Target, the MmyB-like transcription regulator ligand binding domain-containing protein from Actinoplanes: MPFTSFPIPATLDRPEQEGVSTMERDRVGPLLVRLVERLSDHPAIVFSRSGEVLLRTRSAAVLLAEHRLTEVGVTPGSGLRRYQHTLLGELELHRHVLVDPDEHQVLLFFTTVPGSASDEKLRRLM

Starting binder, a 114-residue nanobody (VHH): DVQLQESGGGLVQAGGSLRLSCAASGSISSFLMMGWWRQAPGKEREFVARILDGGSTYLADSVKGRFTISIDSAENTLALQMNRLKPEDTAVYYCFALLSDLYWGQGTQVTVSS

Predicted starting complex, target first:
């Protein structure tokens, strides 16, 4: 799972890492850092242009830990993606991707339909 | 579980071209990001290029203008077209895919002779 670190395959001389995003906060551009601050109650991650995790919210760290979230489908026309989560079961989430035009950093964040079963399940991570 | 397999590496003379492919076992349309890293013997690994599920691309300065990254949805593959190759492009090239988890291929060797 990339939210803990951007791992290099085990055949390379780099060990797997976890939880590095908070140490990389100073590398996040000013636009995305302000957006993530407004998304503190949501699962959100900022990746560098090369896919390194630079910043993530606590809920993103928990939601995406250790292969727990697997996409299993898309609901056409709704913007909802269907996931299987090892702890929460089925989730329907909007997946949002924003690219910073200057740093080429990528903000990924998830939202739910308010009041849905997925909304209630996601709150259990908070 | 997604599996990735690179192909298309080989030996080529400087100035030549190669096209790398990365086949995925899962639907490529479900990934947030796919891309390529490379590592030469005794050197740090180096980012090469990435493409997002919306089609946005970004390439490292060292390859910009020479390499092109693309997705072939019909073949469910990621491609890296490498033109005007230089000896310093010699490396093992790894594809990666990001979904809710990060997946890597085993790598394909590219050797550029002067």
């Amino acid at each position: 799972m990339p939210f803990t670190s951007f791992p290099i395959p085990a055949t390379l001389d780099r060990p797997e890492q976890e939880g590095v995003s908070t140490m990389e906060r100073d590398r996040v551009g000013p636009l995305l850092v302000r957006l993530v601050e407004r998304l503190s109650d949501h699962p959100a991650i900022v990746f560098s242009r090369s896919g390194e995790v630079l910043l993530r919210t606590r809920s993103a760290a928990v939601l995406l830990a250790e292969h727990r979230l697997t996409e299993v489908g898309v609901t056409p026309g709704s913007g909802l993606r269907r996931y299987q989560h090892t702890l929460l079961g089925e989730l329907e989430l909007h997946r949002h991707v924003l690219v910073d035009p200057d740093e080429h950093q990528v903000l990924l964040f998830f939202t739910t339909v308010p009041g849905s079963a997925s909304d209630e399940k996601l709150r259990r991570l908070m | 579980d997604v599996q990735l397999q690179e192909s298309g590496g080989g030996l080529v003379q400087a100035g030549g071209s190669l096209r790398l492919s990365c086949a995925a076992s899962g639907s490529i349309s479900s990934f947030l990001m796919m891309g390529w890293w490379r590592q030469a013997p005794g050197k740090e690994r180096e980012f090469v290029a990435r493409i997002l599920d919306g089609g946005s691309t970004y390439l490292a300065d060292s390859v910009k203008g020479r390499f092109t990254i693309s997705i072939d949805s019909a073949e469910n593959t990621l491609a890296l077209q490498m033109n005007r190759l230089k000896p310093e492009d010699t490396a093992v090239y790894y594809c990666f895919a990001l979904l809710s988890d990060l997946y890597w291929g085993q790598g394909t060797q590219v050797t550029v002779s002067s």

The site combines nonpolar strand residues of the target (Phe47, Val97, Val106, Leu108) with its Arg49 to Gly51 loop, and extends to its Phe6, Ile8, Leu64, His67, Arg81, Arg95 and His104. Numbering is sequential along each chain and follows no antibody scheme.

All structures and binding outcomes here come from computation, not experiment. Each round mutates the best design so far, called the reference, and is judged against it.

## Round 1: position 100

Predicted affinity for the target improves after mutation of serine 100 to leucine in CDR3. The serine rests against Leu64 on a target helix, while the leucine keeps that contact and also reaches target Leu69 on a strand. A larger nonpolar side chain probably buries more of this hydrophobic surface. The variant becomes the reference.

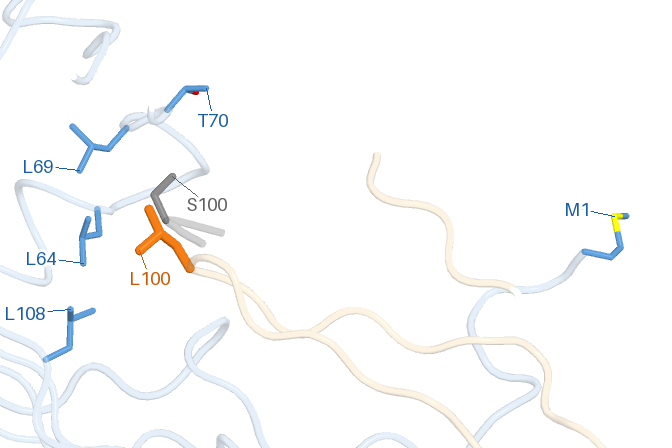
Serine 100 to leucine, with the old side chain in gray, the new one in orange and target residues, including Leu64, Leu69 and Thr70, in blue. In every panel, a dashed line is a polar contact in that particular model; some don't hold up in repeat predictions, and the text doesn't count them.

## Round 2: position 50

With arginine 50 changed to glutamate in CDR2, affinity is estimated to be far lower than that of the reference. The arginine only grazes target Arg49, Val99, His104 and Val106, yet the variant cannot be placed reliably on the target. Such light contacts do not explain the loss, which could reflect either the missing arginine or the added negative charge. Arg50 stays.

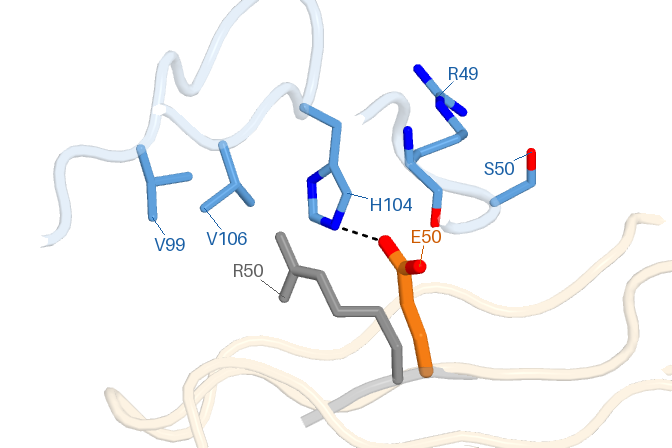
Arginine 50 to glutamate, near target Arg49, Val99, His104 and Val106.

## Round 3: position 101

If aspartate 101 in CDR3 is mutated to glutamate, the binder is expected to bind about as strongly as before. Both acids lie against target His67 and hydrogen-bond to it, suggesting that this loop contact tolerates the extra methylene. A new backbone hydrogen bond between binder Ser30 and target Arg95 brings no evident benefit, and the mutation is not kept.

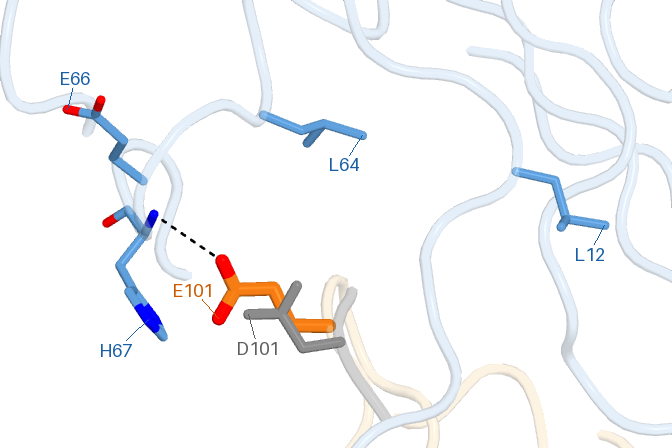
Aspartate 101 to glutamate, beside target Leu64, Glu66 and His67.

## Round 4: position 32

Compared with the reference, the leucine 32 to histidine variant ranks far lower for predicted binding. This CDR1 leucine sits on the target's strands, against Phe47, Val97 and Leu108. With histidine, no dependable binding orientation emerges. The likely difficulty is burying a polar ring among side chains that offer it no hydrogen bonds. The reference stands.

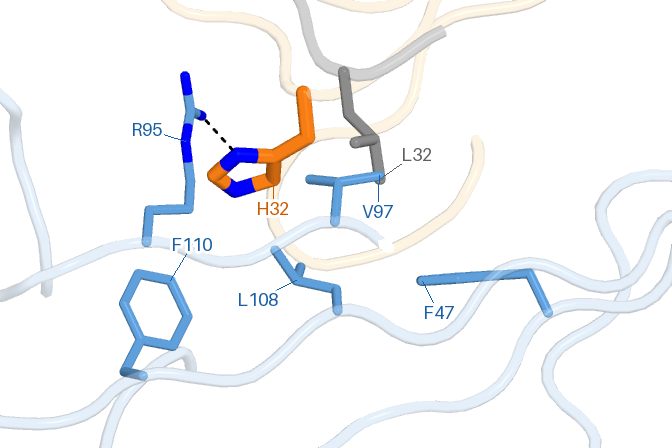
Leucine 32 to histidine, with target Phe47, Val97 and Leu108.

## Round 5: positions 52, 101 and 102

After the mutations leucine 52 to phenylalanine, aspartate 101 to glutamate and leucine 102 to proline, modelled affinity is reduced. In CDR2, residue 52 trades target Val106 for Val99. In CDR3, Glu101 still holds target His67 and residue 102 remains peripheral. The binder shifts, so its Leu32 leaves target Phe47 and Leu108 and its Met33 leaves target Gly51.

Glu101 is neutral alone, which points toward the bulkier ring or the backbone-restricting proline, although neither is isolated. All three mutations are dropped.

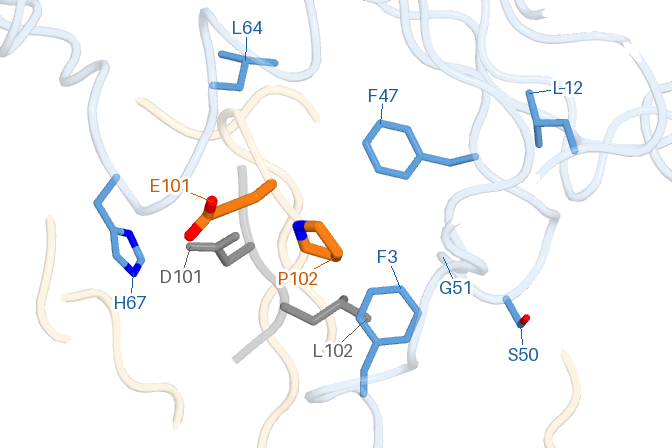
Aspartate 101 to glutamate and leucine 102 to proline, near target Phe47, Gly51 and His67.

## Round 6: positions 96, 100 and 102

A variant combining phenylalanine 96 to isoleucine, leucine 100 to isoleucine and leucine 102 to phenylalanine has a much lower estimated affinity than the reference. Beforehand, these CDR3 residues meet target Ser50 (through Phe96) and Leu64 and Leu69 (through Leu100), with Leu102 at the margin. The variant has no trustworthy placement and is discarded. All three positions stay hydrophobic, so altered shape is a plausible cause, but no single mutation can be blamed.

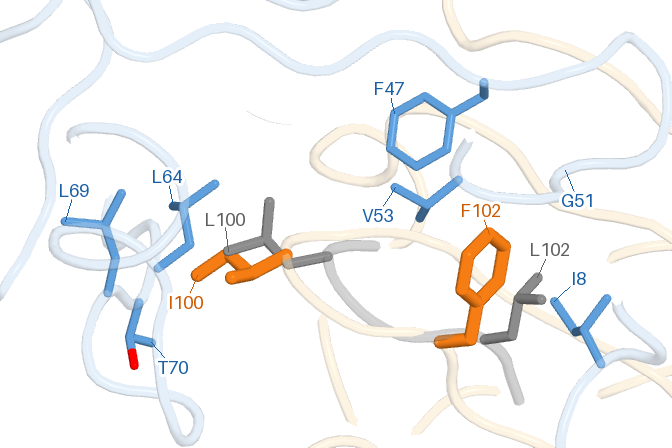
Leucine 100 to isoleucine and leucine 102 to phenylalanine, with target Gly51, Val53, Leu64 and Leu69.

## Round 7: position 103

With tyrosine 103 mutated to arginine, the binder is predicted to hold the target about as tightly. Either side chain at this CDR3 position merely brushes target His67, which may be why the added charge matters little. Elsewhere, binder Ser30 gains contact with target Glu71 and a backbone hydrogen bond to Arg95, while binder Leu32 loses target Leu108. Tyr103 is retained.

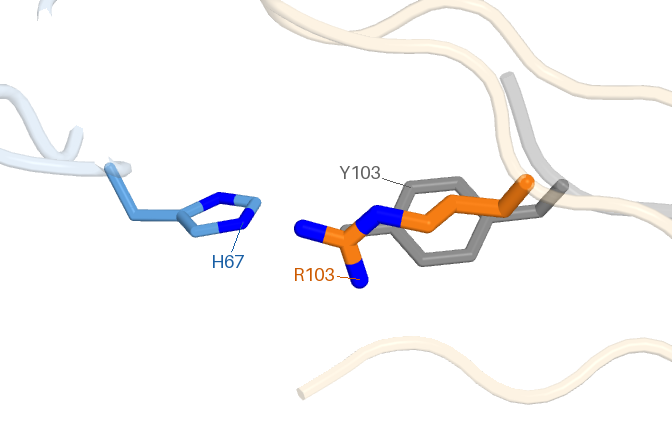
Tyrosine 103 to arginine, beside target His67.

## Round 8: position 96

Set against the reference, the phenylalanine 96 to tryptophan variant ranks about equally for computed binding. Both rings rest on target Ser50, but the binder repositions. Its Met33 moves from target Gly51 to Val106, which its Leu52 releases. Salt bridges form from binder Arg45 to target Glu52 and from binder Asp53 to target Arg81. Gains and losses appear to balance, and the reference is unchanged.

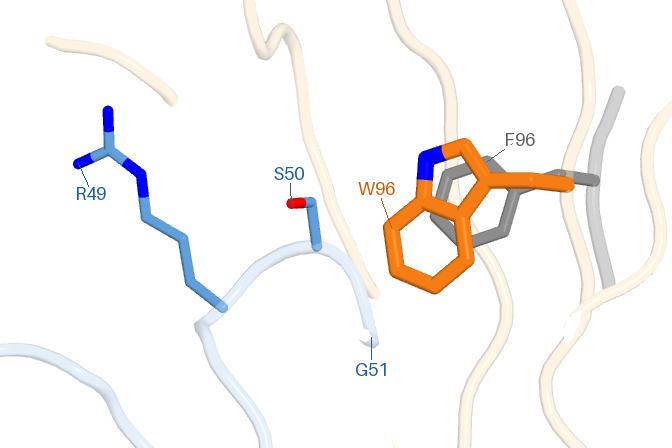
Phenylalanine 96 to tryptophan, at target Arg49, Ser50 and Gly51.

## Round 9: position 32

Predicted affinity is essentially unchanged after mutation of leucine 32 to valine. The shorter side chain keeps target Val97 and Leu108 and exchanges target Phe47 for Arg95. Binder Ser30 and Asp53 gain polar links to target Arg95 and Arg81, respectively, while binder Trp104 loses target Phe6. Taken with the histidine result, this suggests that nonpolar character matters more here than exact size. Valine is not carried forward.

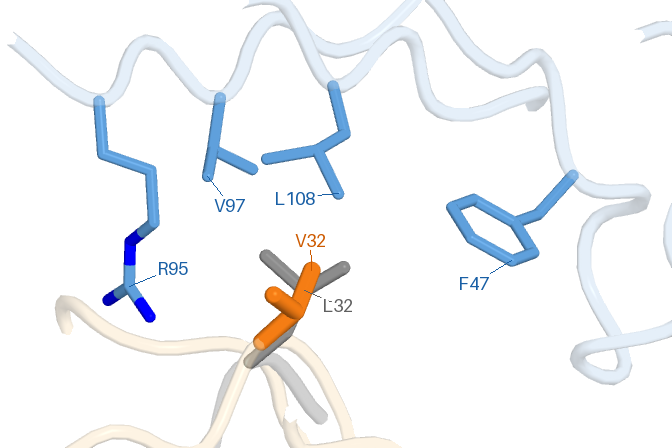
Leucine 32 to valine, with target Phe47, Arg95, Val97 and Leu108.

## Round 10: positions 32, 52 and 58

For leucine 32 to arginine, leucine 52 to isoleucine and tyrosine 58 to arginine together, affinity is estimated to be far below that of the reference. The original leucines cover the target's hydrophobic strand surface, and Tyr58 in CDR2 lies against target Arg49 and His104. No convincing complex is obtained for the variant. Arg32 could bring charge into a nonpolar patch, and Arg58 could repel target Arg49, but the effects cannot be separated. None is kept.

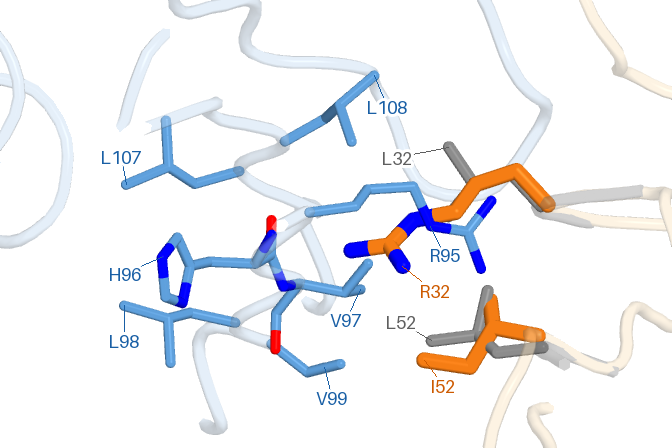
Leucine 32 to arginine and leucine 52 to isoleucine, superimposed on the reference's pose near target Arg95, Val97, Val99 and Leu108.

## Round 11: position 50

If arginine 50 is mutated to alanine, the binder is expected to bind far less strongly. As with glutamate, faint contacts around target Arg49 and His104 give way to an uncertain placement. Alanine adds no negative charge, so losing arginine itself seems to be the problem. Its reach or charge may support the surrounding binding surface, though its contacts do not establish this. The mutation is rejected.

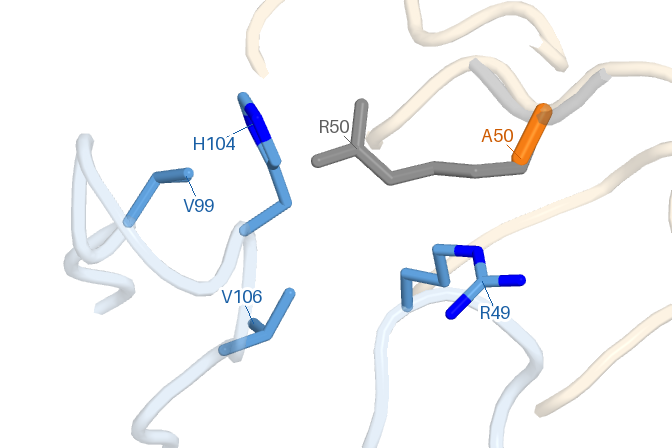
Arginine 50 to alanine, superimposed on the reference's pose near target Arg49, Val99, His104 and Val106.

## Round 12: position 98

Benchmarked against the reference, the leucine 98 to tryptophan variant ranks far higher for predicted binding. The CDR3 leucine engages only target Phe47, whereas tryptophan spans target Ile45, Phe47 and Leu108. Binder Met33 also gains target Phe47 and Val106, and binder Leu100 gains target Thr70. The broad indole probably fills space that leucine leaves open and helps nearby residues settle. This variant becomes the reference.

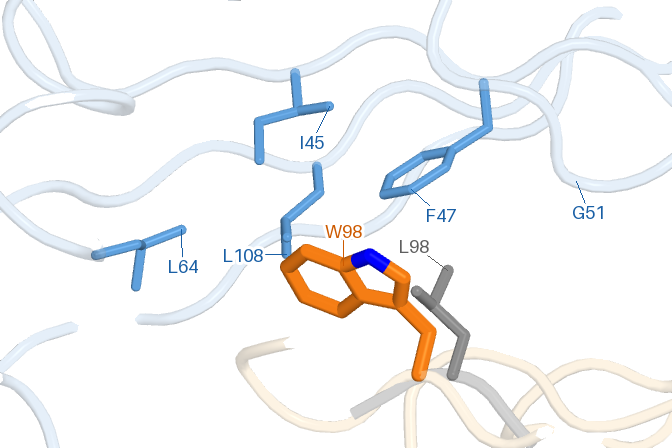
Leucine 98 to tryptophan, among target Ile45, Phe47, Gly51 and Leu108.

## Round 13: position 98

Computed affinity falls sharply after mutation of tryptophan 98 to phenylalanine. The smaller ring retains target Phe47 but not Ile45 or Leu108, much like the original leucine. Aromatic character alone therefore seems insufficient, and the indole's size or its hydrogen-bond donor may be needed. Trp98 stays.

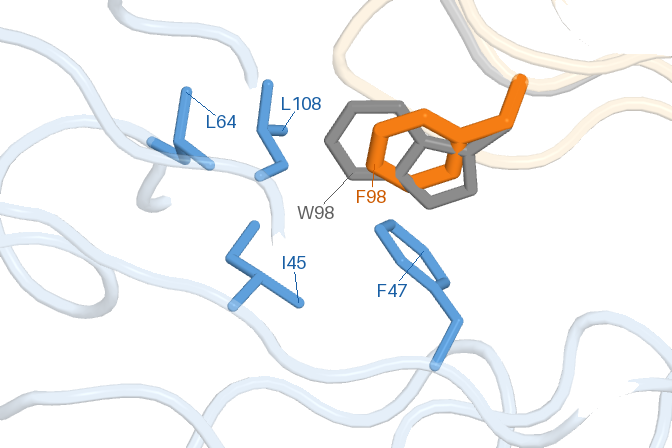
Tryptophan 98 to phenylalanine, among target Ile45, Phe47 and Leu108.

## Round 14: positions 32, 99 and 102

The variant carrying leucine 32 to phenylalanine, leucine 99 to asparagine and leucine 102 to arginine has a higher estimated affinity than the reference. Phe32 puts a larger nonpolar group on the same target residues, Phe47, Val97 and Leu108. Residue 99, previously without a stable partner, now skims target Leu108. Residue 102 goes from a glancing contact with target Asp13 to lying against Leu12, a target helix residue.

Binder Trp98 also changes partners, giving up target Ile45 and Leu108 for Val53 and a hydrogen bond to the Gly51 backbone. Binder Leu52 gains target Val99, while binder Met33 loses target Val106. The benefit cannot be assigned to one mutation, and all three enter the reference.

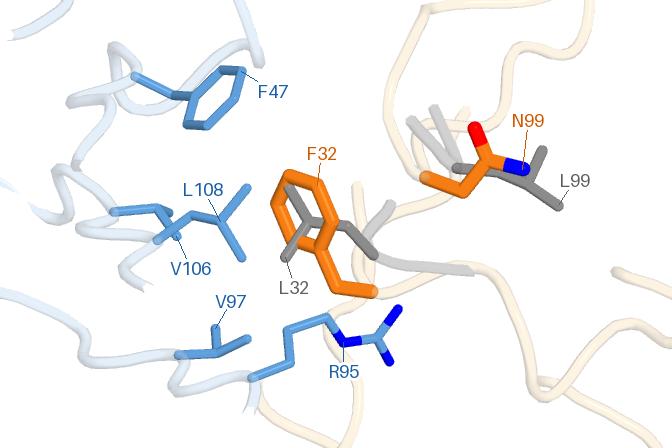
Leucine 32 to phenylalanine and leucine 99 to asparagine, with target Phe47, Val97 and Leu108.

## Round 15: position 33

With methionine 33 mutated to isoleucine in CDR1, the binder is predicted to bind much more weakly. Methionine fits against target Phe47 and Gly51, whereas isoleucine loses the first and scarcely reaches the second. Binder Trp98 and Arg45 lose their hydrogen bonds to the target backbone at Gly51 and Pro7, although binder Trp37 gains target Ser50. A shorter, branched side chain probably cannot follow methionine's flexible path. Met33 is retained.

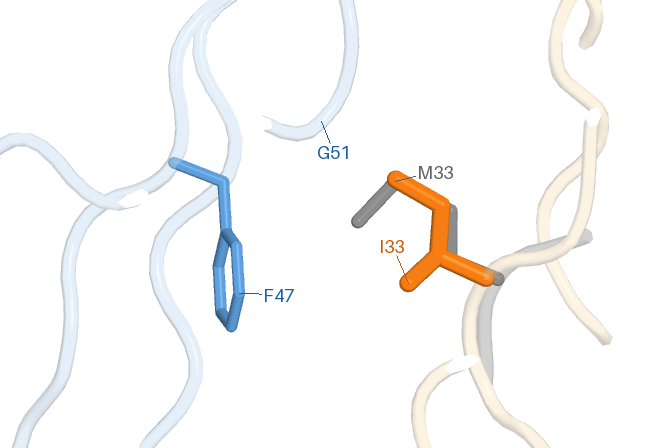
Methionine 33 to isoleucine, beside target Phe47 and Gly51.

## Round 16: position 30

Relative to the reference, the serine 30 to glutamine variant ranks about level for modelled binding. This CDR1 residue hydrogen-bonds to target Arg95 through its backbone in both designs, which may explain the indifference to its side chain. The bond from binder Arg45 to the target Pro7 backbone disappears without apparent cost. The mutation is not adopted.

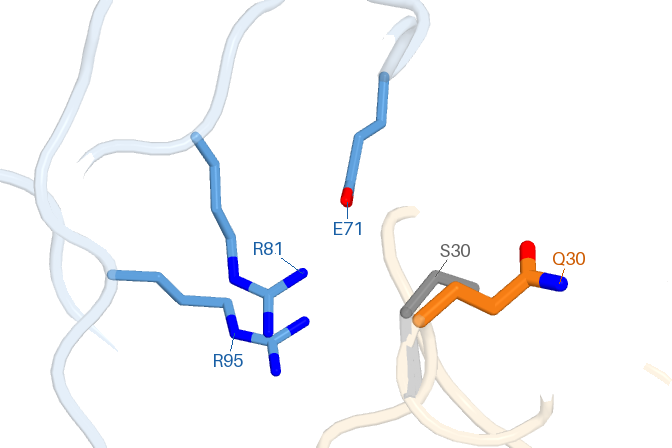
Serine 30 to glutamine, near target Glu71, Arg81 and Arg95.

## Round 17: position 58

After mutation of tyrosine 58 to serine, predicted affinity is about the same. Serine loses the ring's packing against target Arg49 but still hydrogen-bonds to it, and adds a hydrogen bond to the existing contact with target His104. Binder Met33 gains target Val106, and binder Trp37 both touches target Ser50 and bonds to its backbone, while binder Arg45 again loses its bond to target Pro7. The new interactions may offset the missing ring. Tyr58 remains.

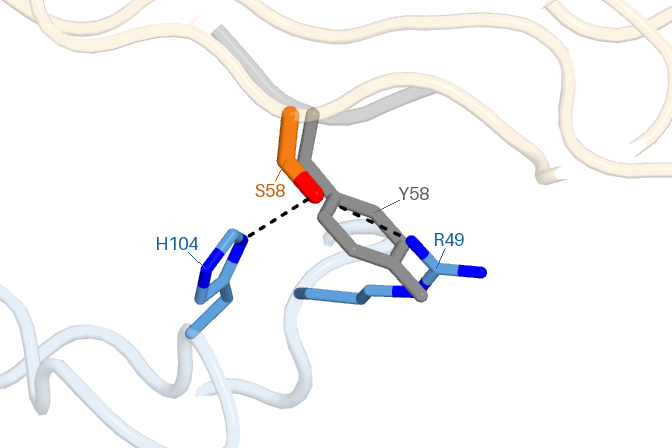
Tyrosine 58 to serine, beside target Arg49 and His104.

## The resulting design and the target's preferences

The best design overall, from round 14: DVQLQESGGGLVQAGGSLRLSCAASGSISSFFMMGWWRQAPGKEREFVARILDGGSTYLADSVKGRFTISIDSAENTLALQMNRLKPEDTAVYYCFAWNLDRYWGQGTQVTVSS

It carries serine 100 to leucine, leucine 98 to tryptophan, leucine 32 to phenylalanine, leucine 99 to asparagine and leucine 102 to arginine. Its predicted binding is far better than that of the starting design, and its interface is modelled with confidence.

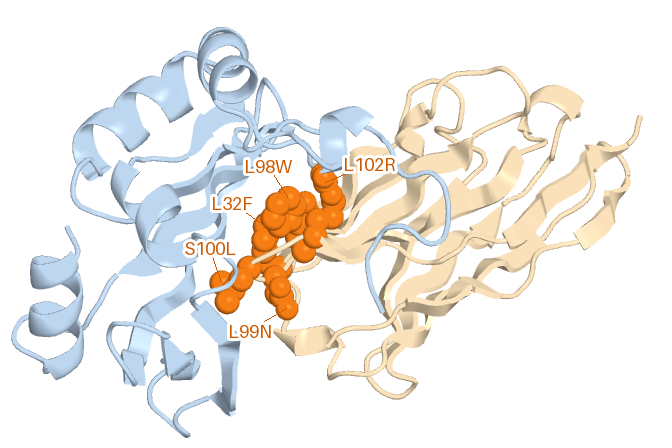
The final complex, with the target in pale blue, the binder in pale orange and side chains that differ from the start as orange spheres.

The predictions favor a closely fitted hydrophobic core around target Phe47. The binder supplies tryptophan at 98, which also bonds to the target Gly51 backbone, flexible methionine at 33, and a nonpolar residue at 32 that covers target Val97 and Leu108. Leucine is favored over serine at 100, where it ultimately contacts target Leu64, Leu69, Thr70, Tyr83 and Phe110.

Around this core, the predictions favor keeping binder Arg50, which in the final model hydrogen-bonds to the target backbone at Arg49 and His104. Binder Asp53 pairs with target Arg95, either acid at 101 suits target His67, and framework Arg45, Tyr94 and Trp104 meet the target's N-terminal segment. Binder positions 30, 58, 96 and 103 accept the single mutations tried, without predicted gain.

The changes to avoid, according to the models, are replacing Arg50, putting a polar residue at 32, shortening and branching the side chain at 33, and shrinking the tryptophan at 98.